Student: The target is RelE, an addiction module toxin from Gammaproteobacteria, possibly just one domain of it: MKRNKVKLIAYAKIAFYIDEKNKDEILNFLKEKGKEKLQNILLRIKEKTATRNVYSSENYNDDIENVTAIKFKGKVFNNARIYCKDYYDNKLRIIVLSELLISKKQTKLTHKERNLINKVNDYDY

The starting binder is a nanobody, numbered sequentially rather than by an antibody scheme: QLQLVESGGGLVQAGGSMRLSCAASRNIILLTMGWHRQAPGKQRELVAKIWGDETNYADSVKGRFTISRDNTKNTVYLQMNSLKVEDTAVYYCAATDLFTKELYWGQGTQVTVSS

Backbone model:
């Protein structure tokens, strides 16, 4: 499924984008405190200091490729997640903030979560 | 909260060079950093900005001024060469967050170019 992405910031070896259609939903949900936390997480990804508790793979079976999640753990954000497409275009790493999960209420992968992961897997940027 | 502190301004003869520095109180890697200037009786204008690996310059300074940064020192520089009397202004460091779009300003540093 073809999707458009909007550039946030780009460096020689890594660039961050956001899904054009979902941009407003994602940013409006986060408000000021969430935007500050998101920027900190992206910095940690850029500097290769992000841990699995803030950024990890969501490849729950062999058909899922290059899907990750930014995790907003804790009650303030109700364990929200941003599902990302994290892939290489030649030598450039591209991370697209693609789909928002506003609340994760349990540790098991739900039908809604699998549906969002499958959507991101099918996105072609 | 982000604090920006400029340094390096002063008096310089026309044709001379000067380097301004802007020290930030936190990491600047994902910020848009820039320099603006305001001459007496004029509106503040963008001089140069840098974000990621991209730069942009006002037409009046292209080829003479260079913006750069050192992310390990959280510092942005403005190298000003071939200075002209019309470059006389207070120079302000500016920064913008990637998502919040908040605009932060330094206190400014005076640059005076004498003929």
């Amino acid at each position: 499924m073809k999707r458009n992405k909007v550039k946030l910031i780009a460096y020689a070896k890594i660039a961050f984008y956001i899904d054009e259609k979902n941009k407003d939903e994602i940013l409006n949900f986060l408000k000021e405190k969430g935007k500050e936390k998101l920027q900190n997480i992206l910095l940690r990804i850029k500097e290769k200091t992000a841990t699995r508790n803030v950024y990890s793979s969501e490849n729950y079976n062999d058909d899922i490729e290059n899907v990750t999640a930014i995790k907003f753990k804790g009650k303030v954000f109700n364990n929200a997640r941003i599902y990302c497409k994290d892939y290489y275009d030649n030598k450039l790493r591209i991370i697209v903030l693609s789909e928002l999960l506003i609340s994760k209420k349990q540790t098991k992968l739900t039908h809604k979560e699998r549906n969002l992961i499958n959507k991101v897997n099918d996105y072609d940027y | 909260q982000l604090q920006l502190v400029e340094s390096g301004g002063g008096l310089v003869q026309a044709g001379g060079s000067m380097r301004l520095s802007c020290a930030a109180s936190r990491n600047i890697i994902l910020l848009t950093m820039g320099w603006h200037r305001q001459a007496p009786g004029k509106q503040r204008e963008l001089v140069a900005k840098i974000w990621g690996d991209e730069t942009n310059y006002a037409d009046s300074v292209k080829g003479r001024f260079t913006i750069s940064r050192d992310n390990t020192k959280n510092t942005v520089y403005l190298q000003m060469n071939s200075l002209k009397v019309e470059d006389t202004a207070v120079y302000y460091c500016a920064a913008t967050d990637l998502f919040t779009k908040e605009l932060y300003w330094g206190q400014g540093t005076q640059v005076t170019v004498s003929s």

How does it sit?

Tutor: All structures and binding effects here are computed predictions, not laboratory results. In CDR1, Ile29 rests against target Tyr11 and Leu43, and Leu30 against target Ile9, Gln39 and Leu42. In CDR2, Asp53 hydrogen-bonds to the target backbone at Ala10 and Ala12, while Glu54 pairs with target Lys7. In CDR3, Leu98 touches target Leu8, and Phe99 meets target Leu8, Leu27 and Lys35.

Student: The first round changes binder Trp51, which only grazes target Ile9, to Ser. What happens?

Tutor: Predicted affinity is much higher, and this becomes the template, the design that further substitutions build on. Serine merely brushes target Ile9 and Ala10, but binder Asn27 gains a backbone hydrogen bond to target Gln39, and framework Arg69 and Asn71 settle against target Tyr11. Removing the bulky ring probably lets the nanobody seat better.

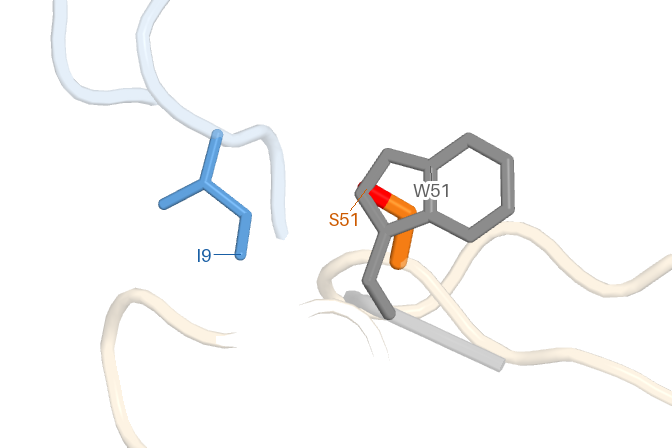
Binder Trp51 to Ser beside target Ile9, with the old side chain gray, the new one orange and the target blue. Here and below, any dashes link polar atoms that lie close in one sampled model; some don't hold up in repeat predictions, and the text doesn't count them.

Student: Binder Asn27 hydrogen-bonds to target Gln39 and Asn40. What about Asn27 to Arg?

Tutor: It ranks far lower, and no reliable pose emerges. A short amide can both donate and accept hydrogen bonds close to this helix, which the long, charged arginine probably cannot imitate.

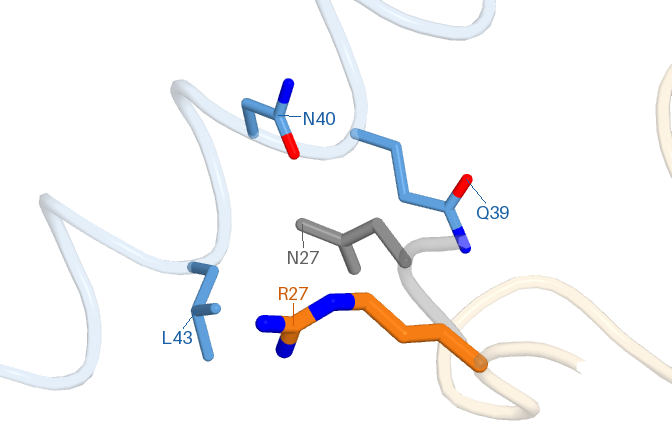
Binder Asn27 to Arg, with target Gln39, Asn40 and Leu43.

Student: And binder Ile29 to Leu? The isoleucine now lies among target Tyr11, Gln39, Leu42, Leu43 and Lys46, with its backbone bonded to that tyrosine.

Tutor: This is predicted to destabilize the complex greatly. Leucine keeps the backbone bond but touches only target Tyr11 and Leu43, and binder Asn27 loses its hold on target Gln39. The two side chains are equal in size, so the position of the branch seems to matter.

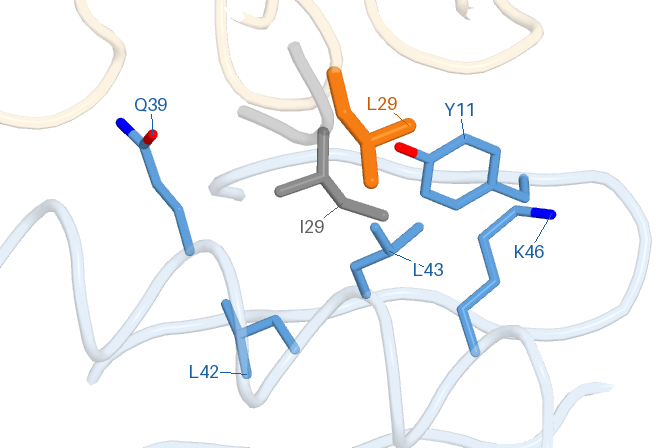
Binder Ile29 to Leu, with target Tyr11, Leu42 and Leu43.

Student: In the template, binder Phe99 lies against target Leu27, Leu30, Lys31 and Lys35. How does Phe99 to Asp fare?

Tutor: Predicted affinity is far lower, and the binder cannot be placed with confidence. The lysines might seem to invite an acid, but their hydrocarbon stems and the leucines probably form a greasy patch where burying a charge is costly.

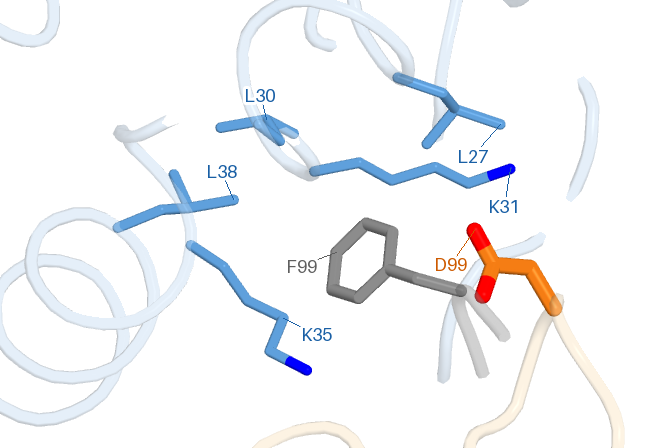
Binder Phe99 to Asp, laid onto the template's pose, with target Leu27, Leu30, Lys31 and Lys35.

Student: What if binder Ile29, between target Tyr11 and the helix carrying Leu43, changes to Met?

Tutor: The variant ranks lower. Methionine keeps most contacts and reaches target Phe16, but leaves target Gln39, to which binder Asn27 also loses its hydrogen bonds. The longer chain may unsettle its own loop.

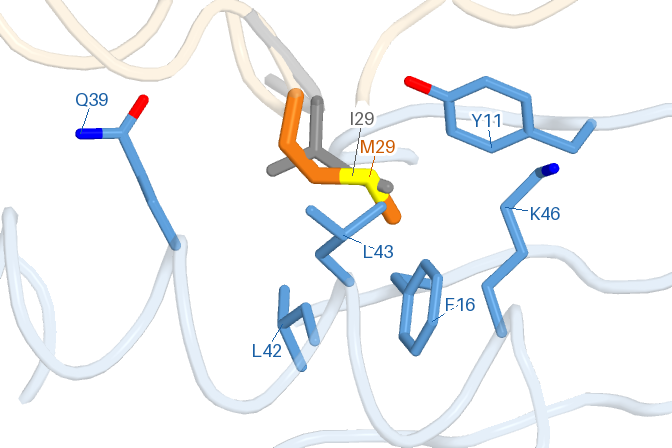
Binder Ile29 to Met, with target Tyr11, Phe16 and Gln39.

Student: And binder Phe99 to Gly, at that patch of target leucines and lysines?

Tutor: A large destabilization is predicted, with no trustworthy pose. Glycine has no side chain to cover the patch and may also loosen CDR3.

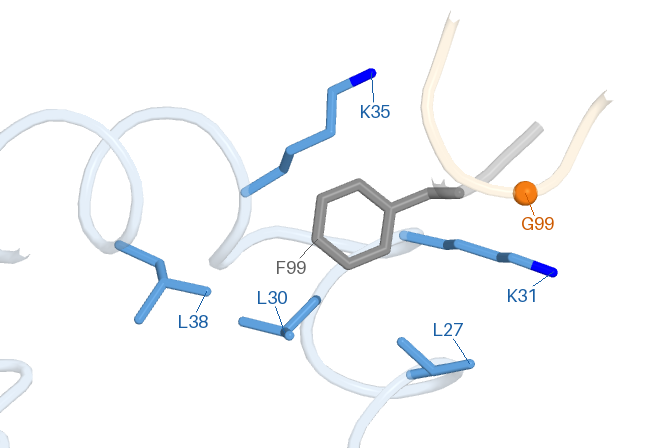
Binder Phe99 to Gly, laid onto the template's pose, with target Leu27, Leu30 and Lys35.

Student: Binder Asp53 bonds to the backbone of target Ala10 and Ala12 and leans on Tyr11. What does Asp53 to Ile do?

Tutor: It ranks much lower. The contacts with target Ala10 and Tyr11 survive, but those with Ala12 vanish, the pose shifts, and binder Asn27 parts from target Gln39. Isoleucine's side chain cannot accept a hydrogen bond, so the aspartate probably helps position the whole binder.

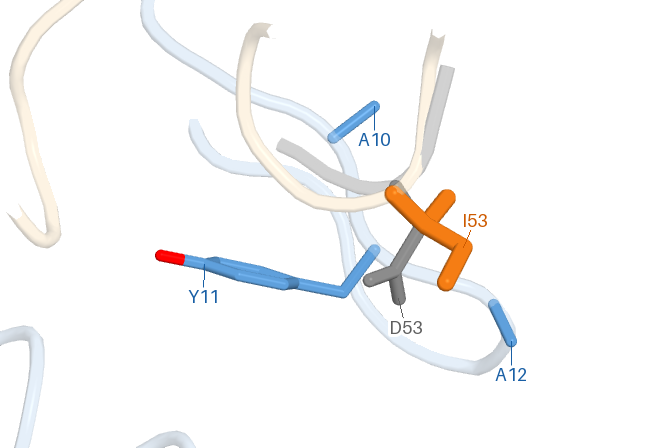
Binder Asp53 to Ile, with target Ala10, Tyr11 and Ala12.

Student: How about binder Phe99 to Ile, where the ring touches target Leu27, Leu30, Lys31 and Lys35?

Tutor: Predicted affinity is higher, and Ile99 joins Ser51 in the template. It trades target Lys31 for Leu8 and keeps the other contacts. A compact hydrophobic side chain appears to fit among these leucines better than a flat ring.

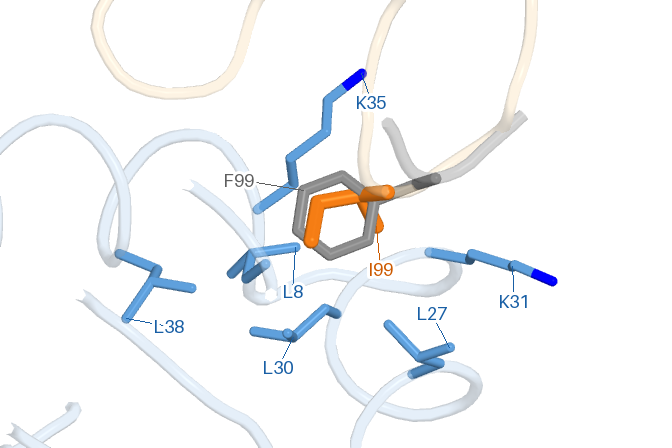
Binder Phe99 to Ile, with target Leu8, Leu27, Leu30 and Lys35.

Student: Binder Ile29 still touches target Tyr11 and the helix from Gln39 to Lys46. What about Ile29 to Phe?

Tutor: That is predicted to destabilize the complex. Like methionine, the ring gains target Phe16 and gives up Gln39. Binder Asn27 loses its bond to that glutamine's backbone, and binder Arg69 leaves target Tyr11. The added bulk plausibly displaces its neighbours.

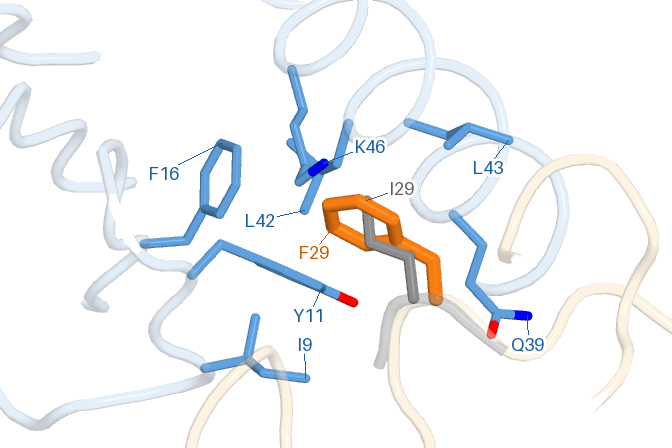
Binder Ile29 to Phe, with target Tyr11, Phe16 and Gln39.

Student: Binder Leu31 hardly reaches target Ile9. What comes of Leu31 to Ser?

Tutor: It ranks higher and is carried into the template. Serine makes just as little contact, but binder Arg26 moves from the like charge of target Lys35 to a salt bridge with target Glu36, while binder Arg69 loses a hydrogen bond to target Tyr11. The benefit looks indirect, perhaps because a small residue lets CDR1 settle.

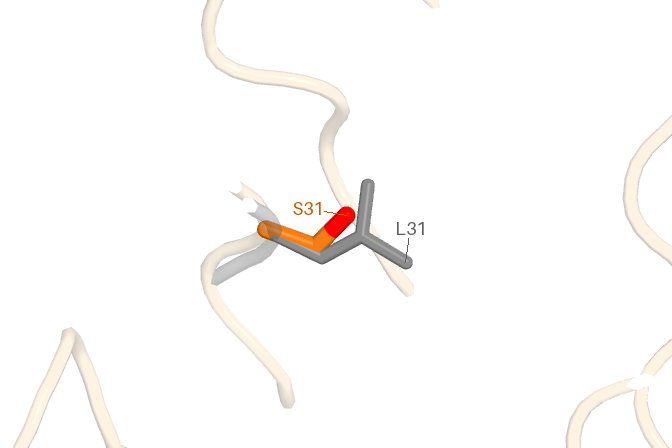
Binder Leu31 to Ser, with no target residue near enough to draw.

Student: And changing that barely engaged Ser31 to Glu?

Tutor: Predicted affinity is lower, so serine stays. Glutamate gains a hydrogen bond to target Gln39, but binder Arg26 swings from target Glu36 back toward Lys35, and binder Leu30 and Leu98 both lose target Leu8. The new bond apparently does not repay the disturbance from a larger side chain.

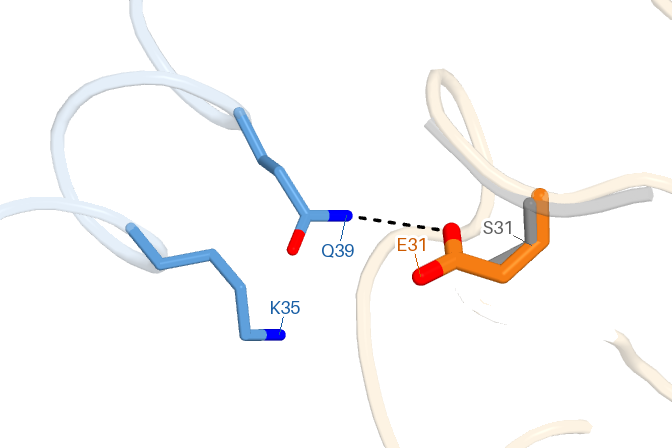
Binder Ser31 to Glu, with target Lys35 and Gln39.

Student: Binder Glu102 has no lasting contact with the target. What about Glu102 to Gln?

Tutor: The rank is about the same, and the template stands. Glutamine finds no steady partner either, so this charge seems unimportant to the interface.

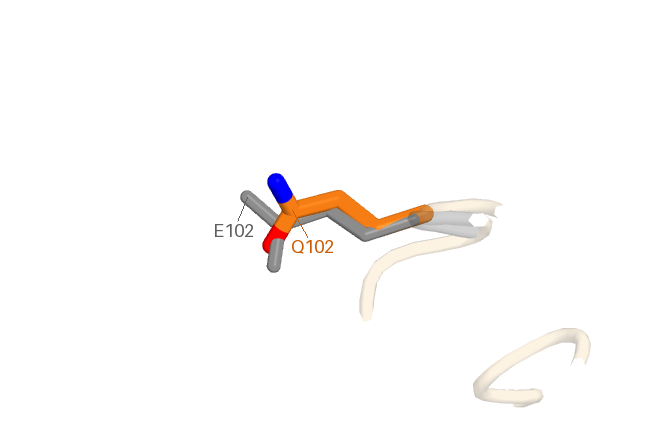
Binder Glu102 to Gln, with no target residue near enough to draw.

Student: Binder Leu98 covers target Leu8 and Ile9. How does Leu98 to Val compare?

Tutor: Predicted affinity is essentially unchanged, and leucine is kept. Valine touches only target Leu8, which binder Leu30 loses. However, binder Thr100 meets target Lys35 and binder Arg69 regains its bond to target Tyr11, so gains may offset losses.

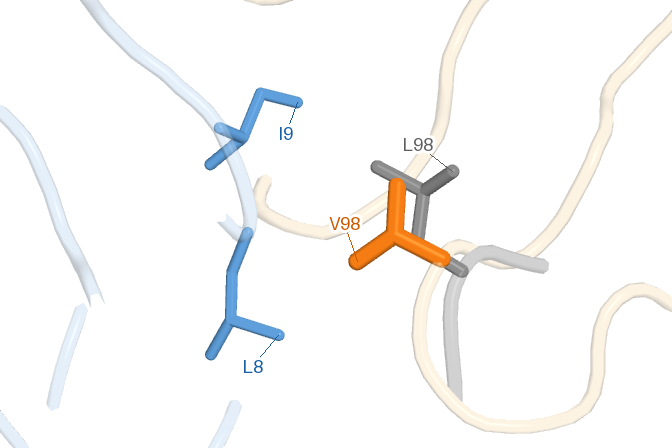
Binder Leu98 to Val, with target Leu8 and Ile9.

Student: The binder's Leu30 nestles against target Leu8, Leu38, Gln39 and Leu42. What does Leu30 to Met give?

Tutor: It ranks about level and is not adopted. Methionine exchanges target Leu38 for Ile9, binder Asn27 loses a bond to target Gln39, and binder Leu98 and Ile99 lose target Leu8. A flexible chain of similar size presumably fills the space adequately.

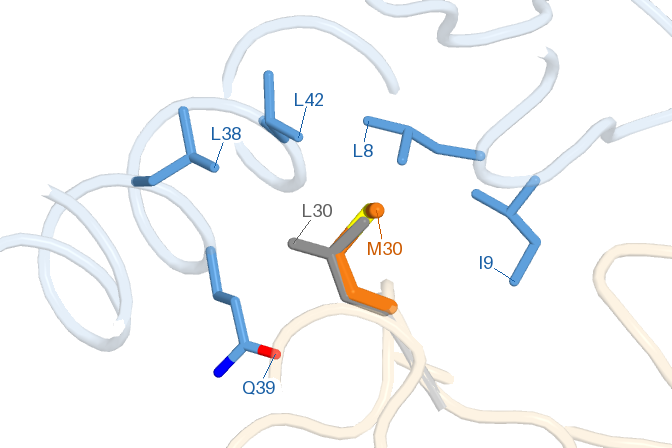
Binder Leu30 to Met, with target Leu8, Ile9, Leu38 and Leu42.

Student: And binder Leu30 to Tyr, in the same leucine-lined spot?

Tutor: Here predicted affinity is far lower. Tyrosine leaves target Leu8 and Leu38 for Ile9, Tyr11 and Leu43, hydrogen-bonding to the backbone of the last, while binder Asn27 comes off target Gln39. The ring is probably too large for the original space.

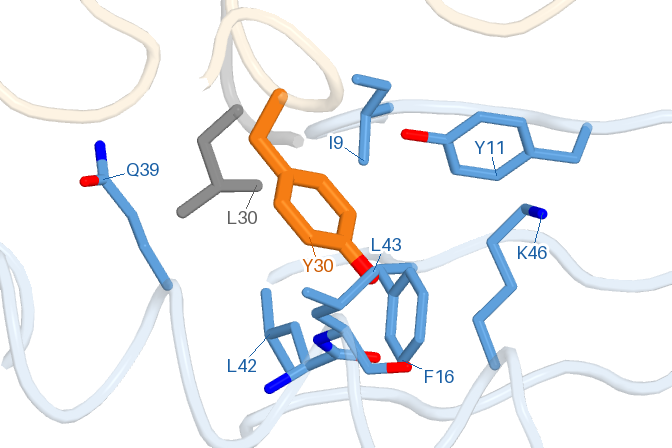
Binder Leu30 to Tyr, with target Ile9, Tyr11, Gln39 and Leu43.

Student: Binder Arg26 forms a salt bridge with target Glu36. What about Arg26 to Lys?

Tutor: The ranking hardly moves, and arginine remains. Lysine makes the same bridge, so either positive side chain seems to serve.

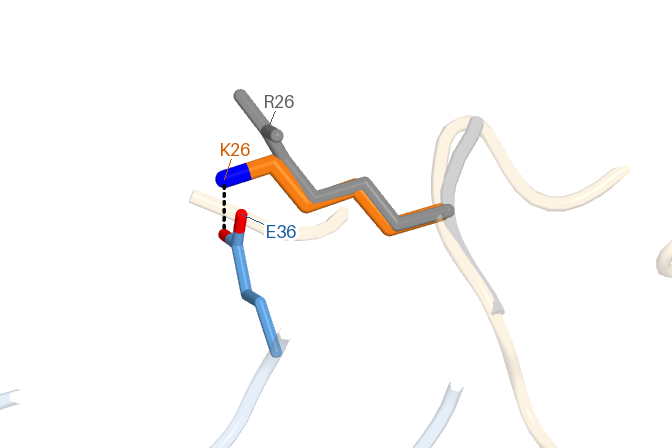
Binder Arg26 to Lys, with target Glu36.

Student: Binder Asp97 lies against target Lys35 and pairs with its charge. What follows from Asp97 to Asn?

Tutor: Predicted stability is about the same, so the template keeps aspartate. Asparagine hydrogen-bonds to target Gln39 instead, and the bridge from binder Arg26 to target Glu36 also disappears. Either the new bond compensates, or these salt bridges contribute little.

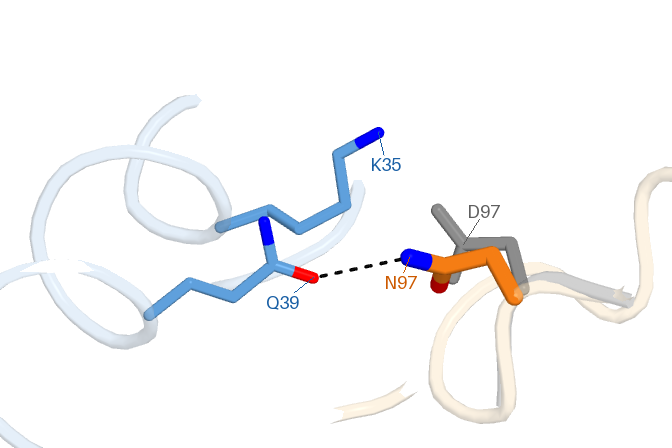
Binder Asp97 to Asn, with target Lys35 and Gln39.

Student: What about binder Ile29 to Asn, amid target Tyr11, Gln39, Leu42, Leu43 and Lys46?

Tutor: It is predicted to destabilize the complex severely. Asparagine only skims the surface, the backbone bond to target Tyr11 goes, and binder Asn27 loses its bonds to target Gln39. A polar amide seems poorly suited to this largely hydrophobic site.

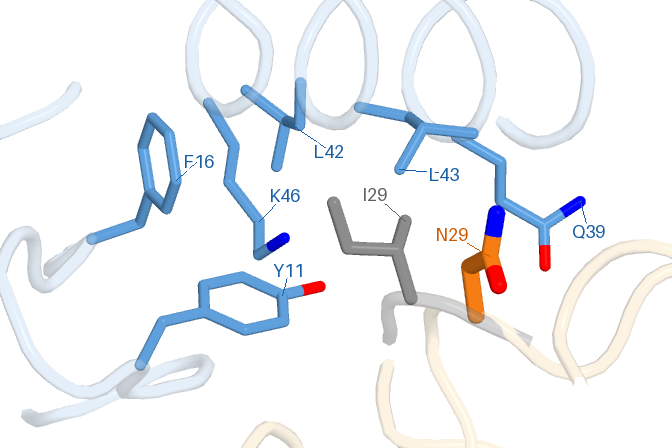
Binder Ile29 to Asn, with target Tyr11, Gln39, Leu42 and Leu43.

Student: Which design ranks highest overall?

Tutor: The one combining Trp51 to Ser, Phe99 to Ile and Leu31 to Ser. It ranks far higher than the start and has a confidently predicted interface. Its sequence is: QLQLVESGGGLVQAGGSMRLSCAASRNIILSTMGWHRQAPGKQRELVAKISGDETNYADSVKGRFTISRDNTKNTVYLQMNSLKVEDTAVYYCAATDLITKELYWGQGTQVTVSS

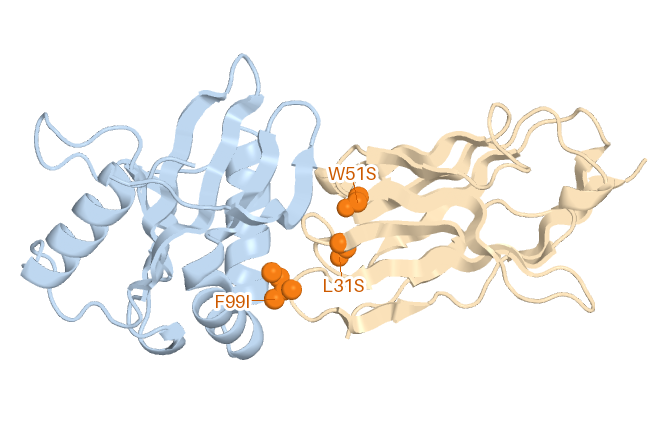
The final complex, with the target pale blue, the binder pale orange and the substituted Ser31, Ser51 and Ile99 side chains as orange spheres.

Student: So what does this target want from a binder?

Tutor: The predictions favor well-fitted aliphatic side chains flanked by short hydrogen-bonding ones. Binder position 29 prefers isoleucine against target Tyr11 and the neighbouring helix, over even leucine. Binder position 30 takes leucine or methionine, 98 takes leucine or valine, and 99 does best with isoleucine among the target's leucines.

Binder Asn27 and Asp53 supply the polar anchors, the former to target Gln39 and Asn40, the latter to the target backbone at Ala10 and Ala12. Small serines are favored at binder positions 31 and 51, apparently because they let other residues engage, whereas the charges at 97 and 102 seem dispensable.

On the binder, the predictions argue against aromatic rings at 29, 30 and 51, a polar residue at 29, aspartate or glycine at 99, and replacing the anchors with a long charged chain at 27 or a hydrophobic one at 53.